Side-chain replacements in a minibinder against a phage protein

A phenylalanine on one of the target's strands offers a binder an aromatic ring to lean on, near a helix bearing alanines and charged side chains. The target is a phage protein, and the binder is an 89-residue miniprotein that meets it mainly through helices 3 and 4.

Target sequence: MKFEFELYRASSKAKDIPTSKKLILNSNDNWHPQQKAKFVEKLKDLSSAAAIRQDGGKTQLVKKVTTRKGKTKTKFITQLVIPRYGKSKTCTATLTVFAPSNRKSDPDNLQPTMKAIMDGFTEAGLWPDDNHEVVKFTKYQYGGLSGTKAYRLEVDIEEA

Starting binder: SKLLEALREFKEALKKAQGITDPEEKRQALVKAIKKAIKEVKKHMKDPDNVVRQLNHFLLLLDFGEPKLIPQVNELAIQFAQILIEENQ

Every structure and every effect on binding described here comes from computation, not experiment. Replacements are always in the binder, and each variant is compared with the parent sequence, the best design up to that point. Both chains have an R53, so each mention specifies which.

Is the effect of F64->Y on affinity positive, negative, or null?

Prediction: Null, so the parent stays. On helix 3, F64 lies against the target's A49, A50 and R53. Tyrosine keeps only the arginine contact, apparently at little cost.

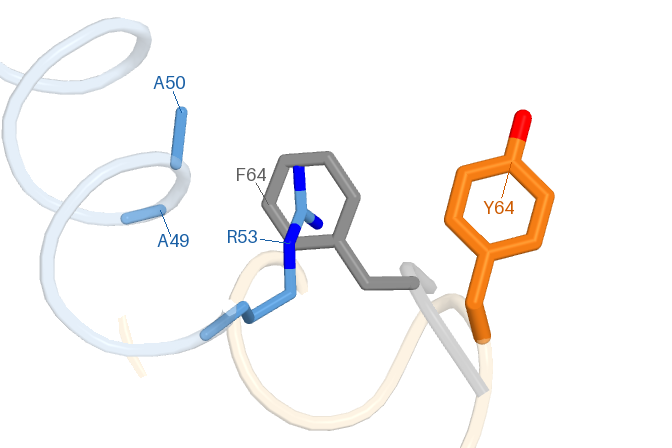
F64->Y beside target A49, A50 and R53, with the old side chain gray, the new one orange and target residues blue. Throughout, dashed lines are the polar contacts of just the one model drawn; some don't hold up in repeat predictions, and the text doesn't count them.

Does R53->K/L69->Y tend to improve or spoil binding?

Prediction: It spoils it badly and is dropped. The binder's R53, on helix 3, forms salt bridges with target D45 and E123; lysine trades these for E41. On helix 4, position 69 shifts from target R53 to I52, while binder H57 and F64 also lose contacts. Lysine may not match arginine's broad charged tip, but either replacement could be responsible.

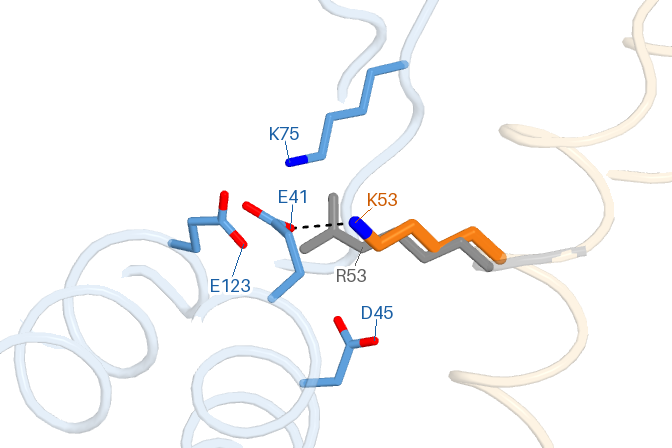
R53->K with target E41, D45, K75 and E123.

N50->D: keep or toss, binding-wise?

Prediction: Keep; binding improves, and this becomes the parent. N50, on helix 3, hydrogen-bonds to the backbone of target T74. Aspartate instead bonds to the F76 backbone and rests against K75. The binder's R53 gains contacts with the same residues, although H57 loses touch with A49. A closer fit along this strand may explain the gain.

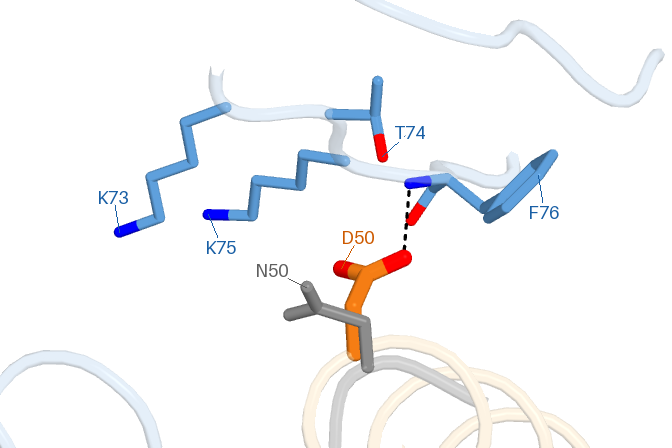
N50->D with target K73, T74, K75 and F76.

Is H57->F/F64->Y an upgrade?

Prediction: Yes, and both enter the parent. H57, on helix 3, touches and hydrogen-bonds to target D45. Phenylalanine spreads across D45, S48, A49, I52 and T78, bridging helix and strand. Y64 keeps the old ring's contacts and adds a hydrogen bond to the target's A50 backbone. Since F64->Y alone made little difference earlier, F57 is the likelier contributor, though it is not tested alone.

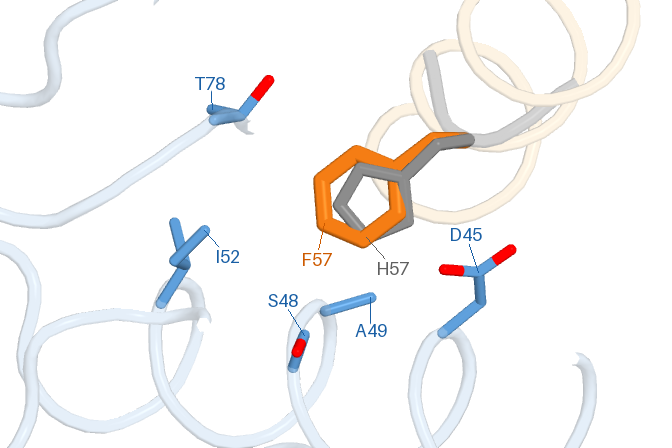
H57->F with target D45, S48, A49, I52 and T78.

True or false: F80->Y/E87->H changes binding very little.

Prediction: True, and the parent stays. Both positions are on helix 4. Either ring at 80 covers target L61 and F76, while H87 gives up a salt bridge to K63 and only grazes F76. The binder's D50 and R53 leave the F76 backbone and gain salt bridges to target K73 and E41, respectively. These exchanges may roughly cancel.

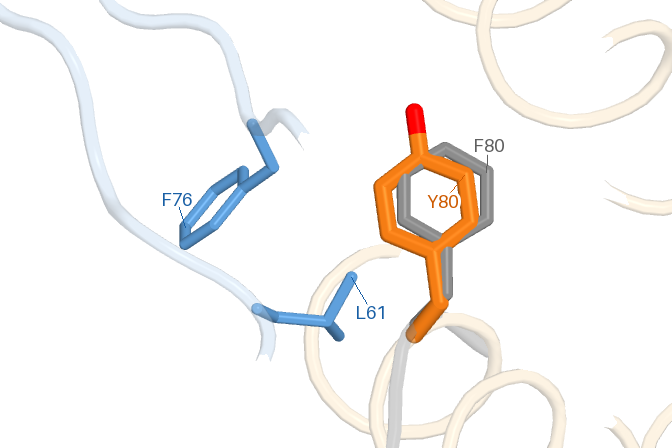
F80->Y with target L61 and F76.

Would ordering F57->I give me a better binder than I have now?

Prediction: No, a worse one, so F57 stays. Isoleucine touches only target D45, giving up S48, A49, I52 and T78. It is hydrophobic, but seems to lack the ring's reach.

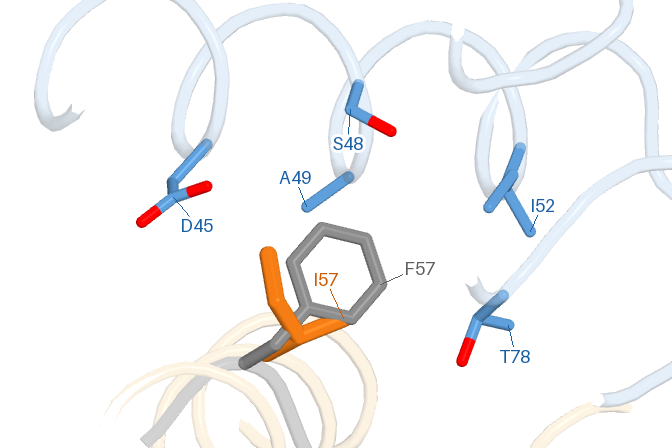
F57->I with target D45, S48, A49, I52 and T78.

Is the effect of Q54->R/F57->M on affinity positive, negative, or null?

Prediction: Strongly negative; neither is kept. On helix 3, R54 exchanges glutamine's hydrogen bond to target T78 for one to the F76 backbone and a salt bridge to D45. Methionine reaches only D45 and A49, and the binder's D50 and R53 lose their bonds to F76. Losing the ring plausibly hurts again, but R54 may share the blame.

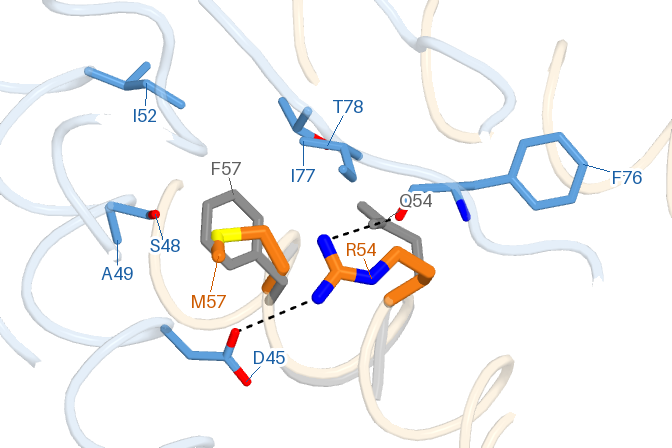
Q54->R/F57->M with target D45, S48, A49, I52, F76, I77 and T78.

Could you tell me whether D50->E/L69->Y tends to improve or spoil binding?

Prediction: It seems to do neither, and the parent stays. E50 retains the contacts with target K75 and F76 but approaches the like-charged E41. Y69 extends from target R53 to I52 and G56, hydrogen-bonding to the backbones of I52 and G57, without a net gain. Its tolerance here points toward R53->K as the earlier problem, though the parents differ.

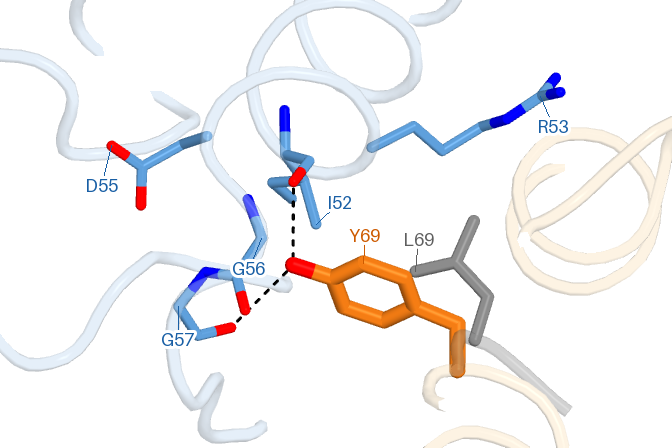
L69->Y with target I52, R53, D55, G56 and G57.

F80->V: keep or toss?

Prediction: Either, since binding is about the same; the parent retains F80. Valine still reaches target L61 and F76, suggesting that this patch does not require a ring.

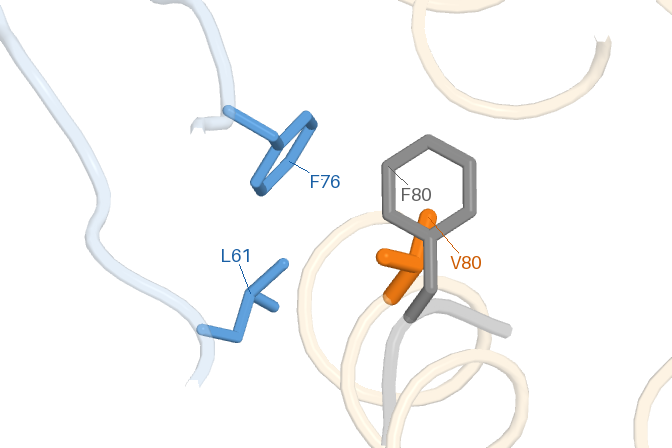
F80->V with target L61 and F76.

Is L60->I/F80->Y an upgrade?

Prediction: Yes, and both are carried forward. I60, on helix 3, meets target D45 and A49 just as leucine does, and Y80 still covers L61 and F76. The binder's D50 and R53 again swap F76 backbone bonds for salt bridges to K73 and E41, but that also occurs with F80->Y/E87->H, which brings no gain. The contacts do not explain this improvement.

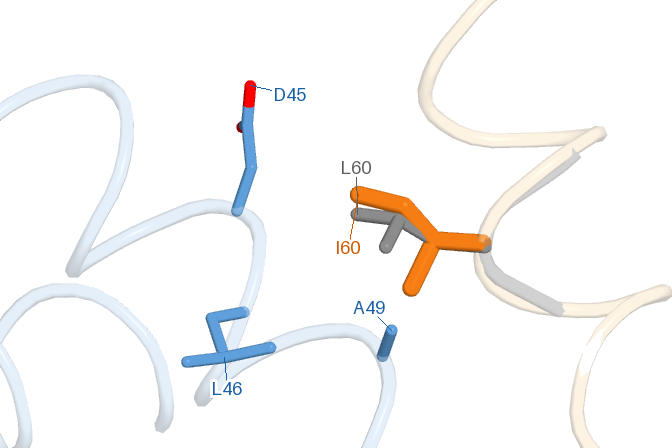
L60->I with target D45, L46 and A49.

True or false: Q72->D changes binding very little.

Prediction: False; binding deteriorates, so Q72 stays. From helix 4, glutamine hydrogen-bonds to both the backbone and side chain of target T59. Aspartate makes no lasting contact, probably because it is shorter and cannot donate a hydrogen bond. Binder Y64 also loses its bond to target A50.

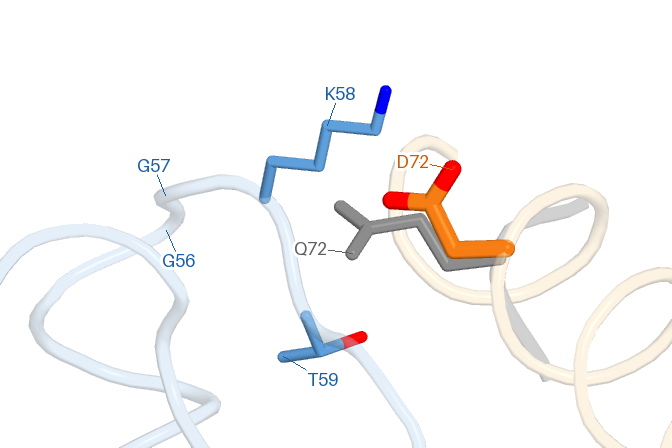
Q72->D with target G56, G57, K58 and T59.

Would ordering R53->N/Q54->F give me a better binder?

Prediction: No, a worse one, and the parent stays. The binder's R53 pairs with target E41, D45 and E123, whereas asparagine holds on to nothing. F54 gains contact with target L61, F76 and I77 but forfeits the hydrogen bond to T78. The lost charge pairing is a likely cause, though the replacements are not separated.

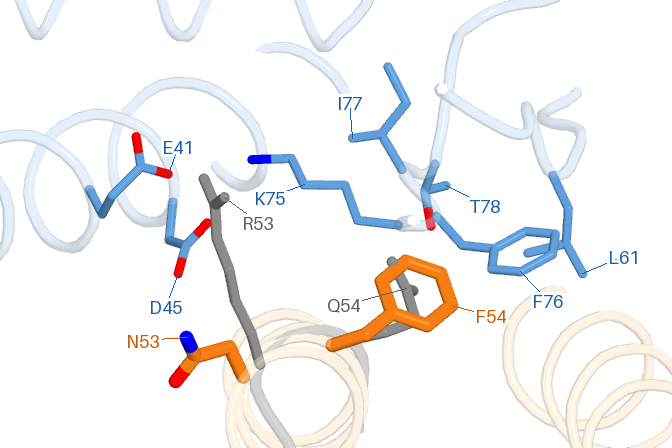
R53->N/Q54->F with target E41, D45, L61, K75, F76, I77 and T78.

Is the effect of D47->E/D50->L on affinity positive, negative, or null?

Prediction: Null; neither is adopted. Loop residue D47 only brushes target K73, and glutamate finds no stable partner. L50 loses the salt bridge to K73 but still lies against K75. Aspartate, glutamate and leucine all touch K75, unlike the original asparagine, so that contact may matter more than charge.

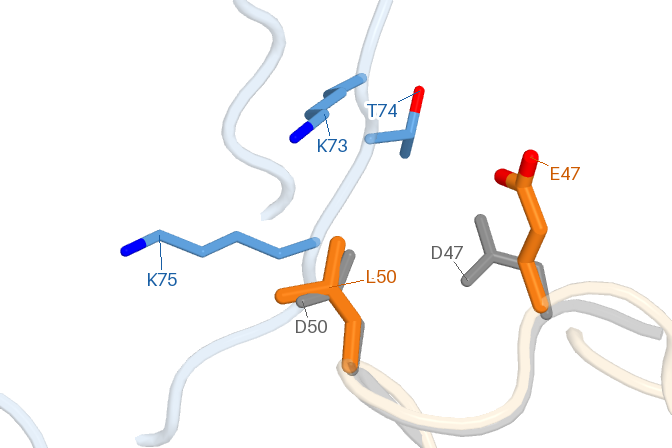
D47->E/D50->L with target K73, T74 and K75.

In the current parent, does F57->I tend to improve or spoil binding?

Prediction: It tends to spoil it, and F57 remains. Isoleucine again reaches only target D45, and the binder's R53 loses its salt bridge to E41. The same result in two parents supports a need for the ring's breadth.

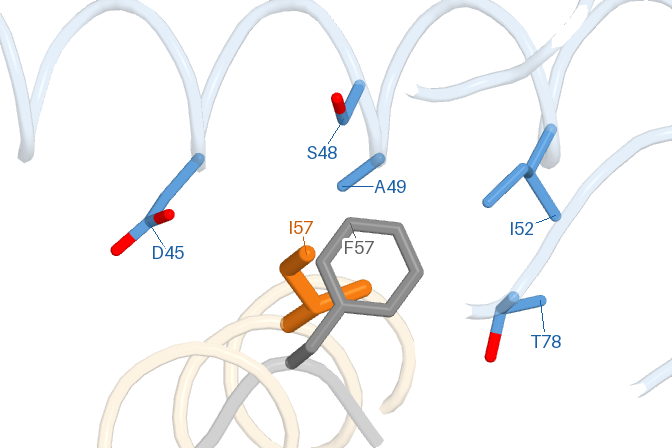
F57->I with target D45, S48, A49, I52 and T78.

F58->S/L76->Y: keep or toss?

Prediction: Toss; binding worsens greatly. F58, on helix 3, skims target L61 and T78, and serine loses even that. On helix 4, L76 sits against target T59 and Q60, while tyrosine turns toward L61 and T78. The bulkier ring may fit poorly, or serine may weaken the binder's own packing.

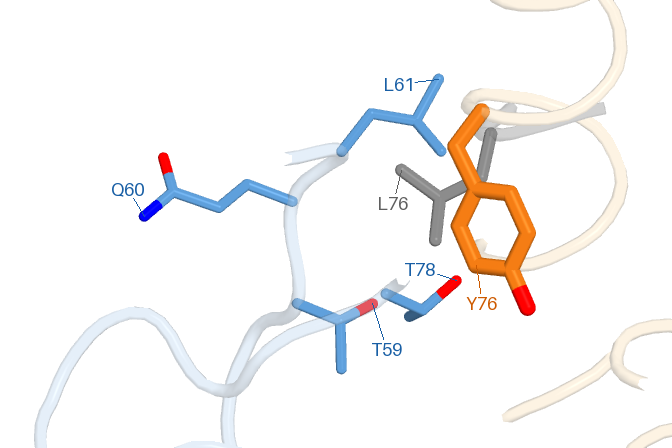
L76->Y with target T59, Q60, L61 and T78.

Is E5->K/Y64->F an upgrade?

Prediction: No, more of a sidegrade, so the parent stays. Position 5, on helix 1, has no lasting target contact with either charge. F64 covers target A49, A50 and R53 without tyrosine's hydrogen bond, which appears dispensable.

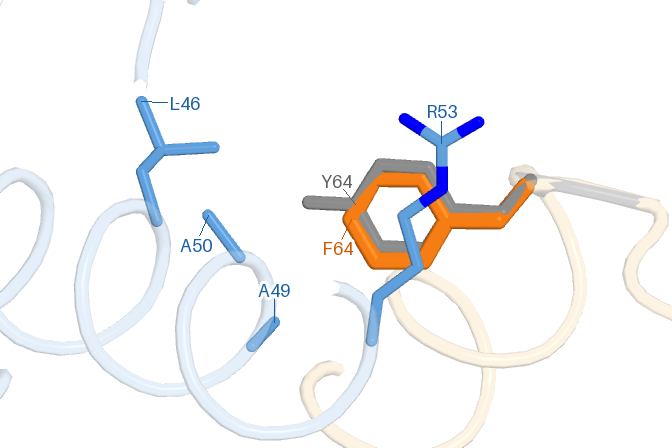
Y64->F with target L46, A49, A50 and R53.

True or false: F58->A/Y64->I changes binding very little.

Prediction: True, and the parent is unchanged. A58 loses the faint target contacts of F58. I64 still meets target A49 and R53, and its backbone hydrogen-bonds to that arginine. Tolerance of a small residue at 58 makes L76->Y the likelier cause of the earlier large loss, although alanine suits a helix better than serine does.

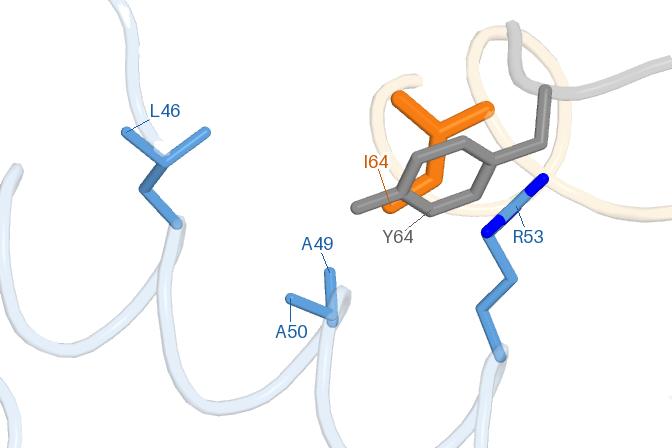
Y64->I with target L46, A49, A50 and R53.

The best design overall carries N50->D/H57->F/L60->I/F64->Y/F80->Y. It is predicted to bind far better than the starting sequence, with a confidently modelled interface.

Final binder: SKLLEALREFKEALKKAQGITDPEEKRQALVKAIKKAIKEVKKHMKDPDDVVRQLNFFLILLDYGEPKLIPQVNELAIQYAQILIEENQ

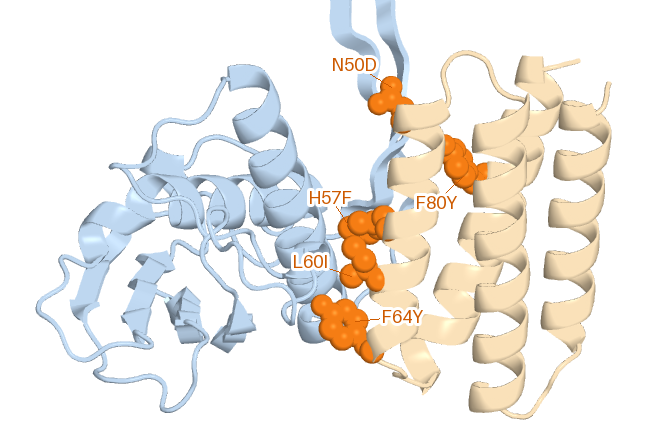
The final complex, with the target pale blue, the binder pale orange and side chains that differ from the start as orange spheres.

The predictions favor a binder with phenylalanine at 57, spanning the target's helix and T78, and glutamine at 72, hydrogen-bonding to target T59. Less directly, they favor arginine at 53 facing the target's acidic E41, D45 and E123, glutamine at 54 near T78, and leucine at 76 against T59 and Q60. Position 50 does better with aspartate than asparagine, perhaps through contact with target K75. Positions 64 and 80 accept several aromatic or branched hydrophobic side chains, and I60 with Y80 is favored as a pair. The replacements to avoid are isoleucine at 57 and aspartate at 72 and, on evidence from paired changes only, methionine at 57, lysine or asparagine at 53, and tyrosine at 76.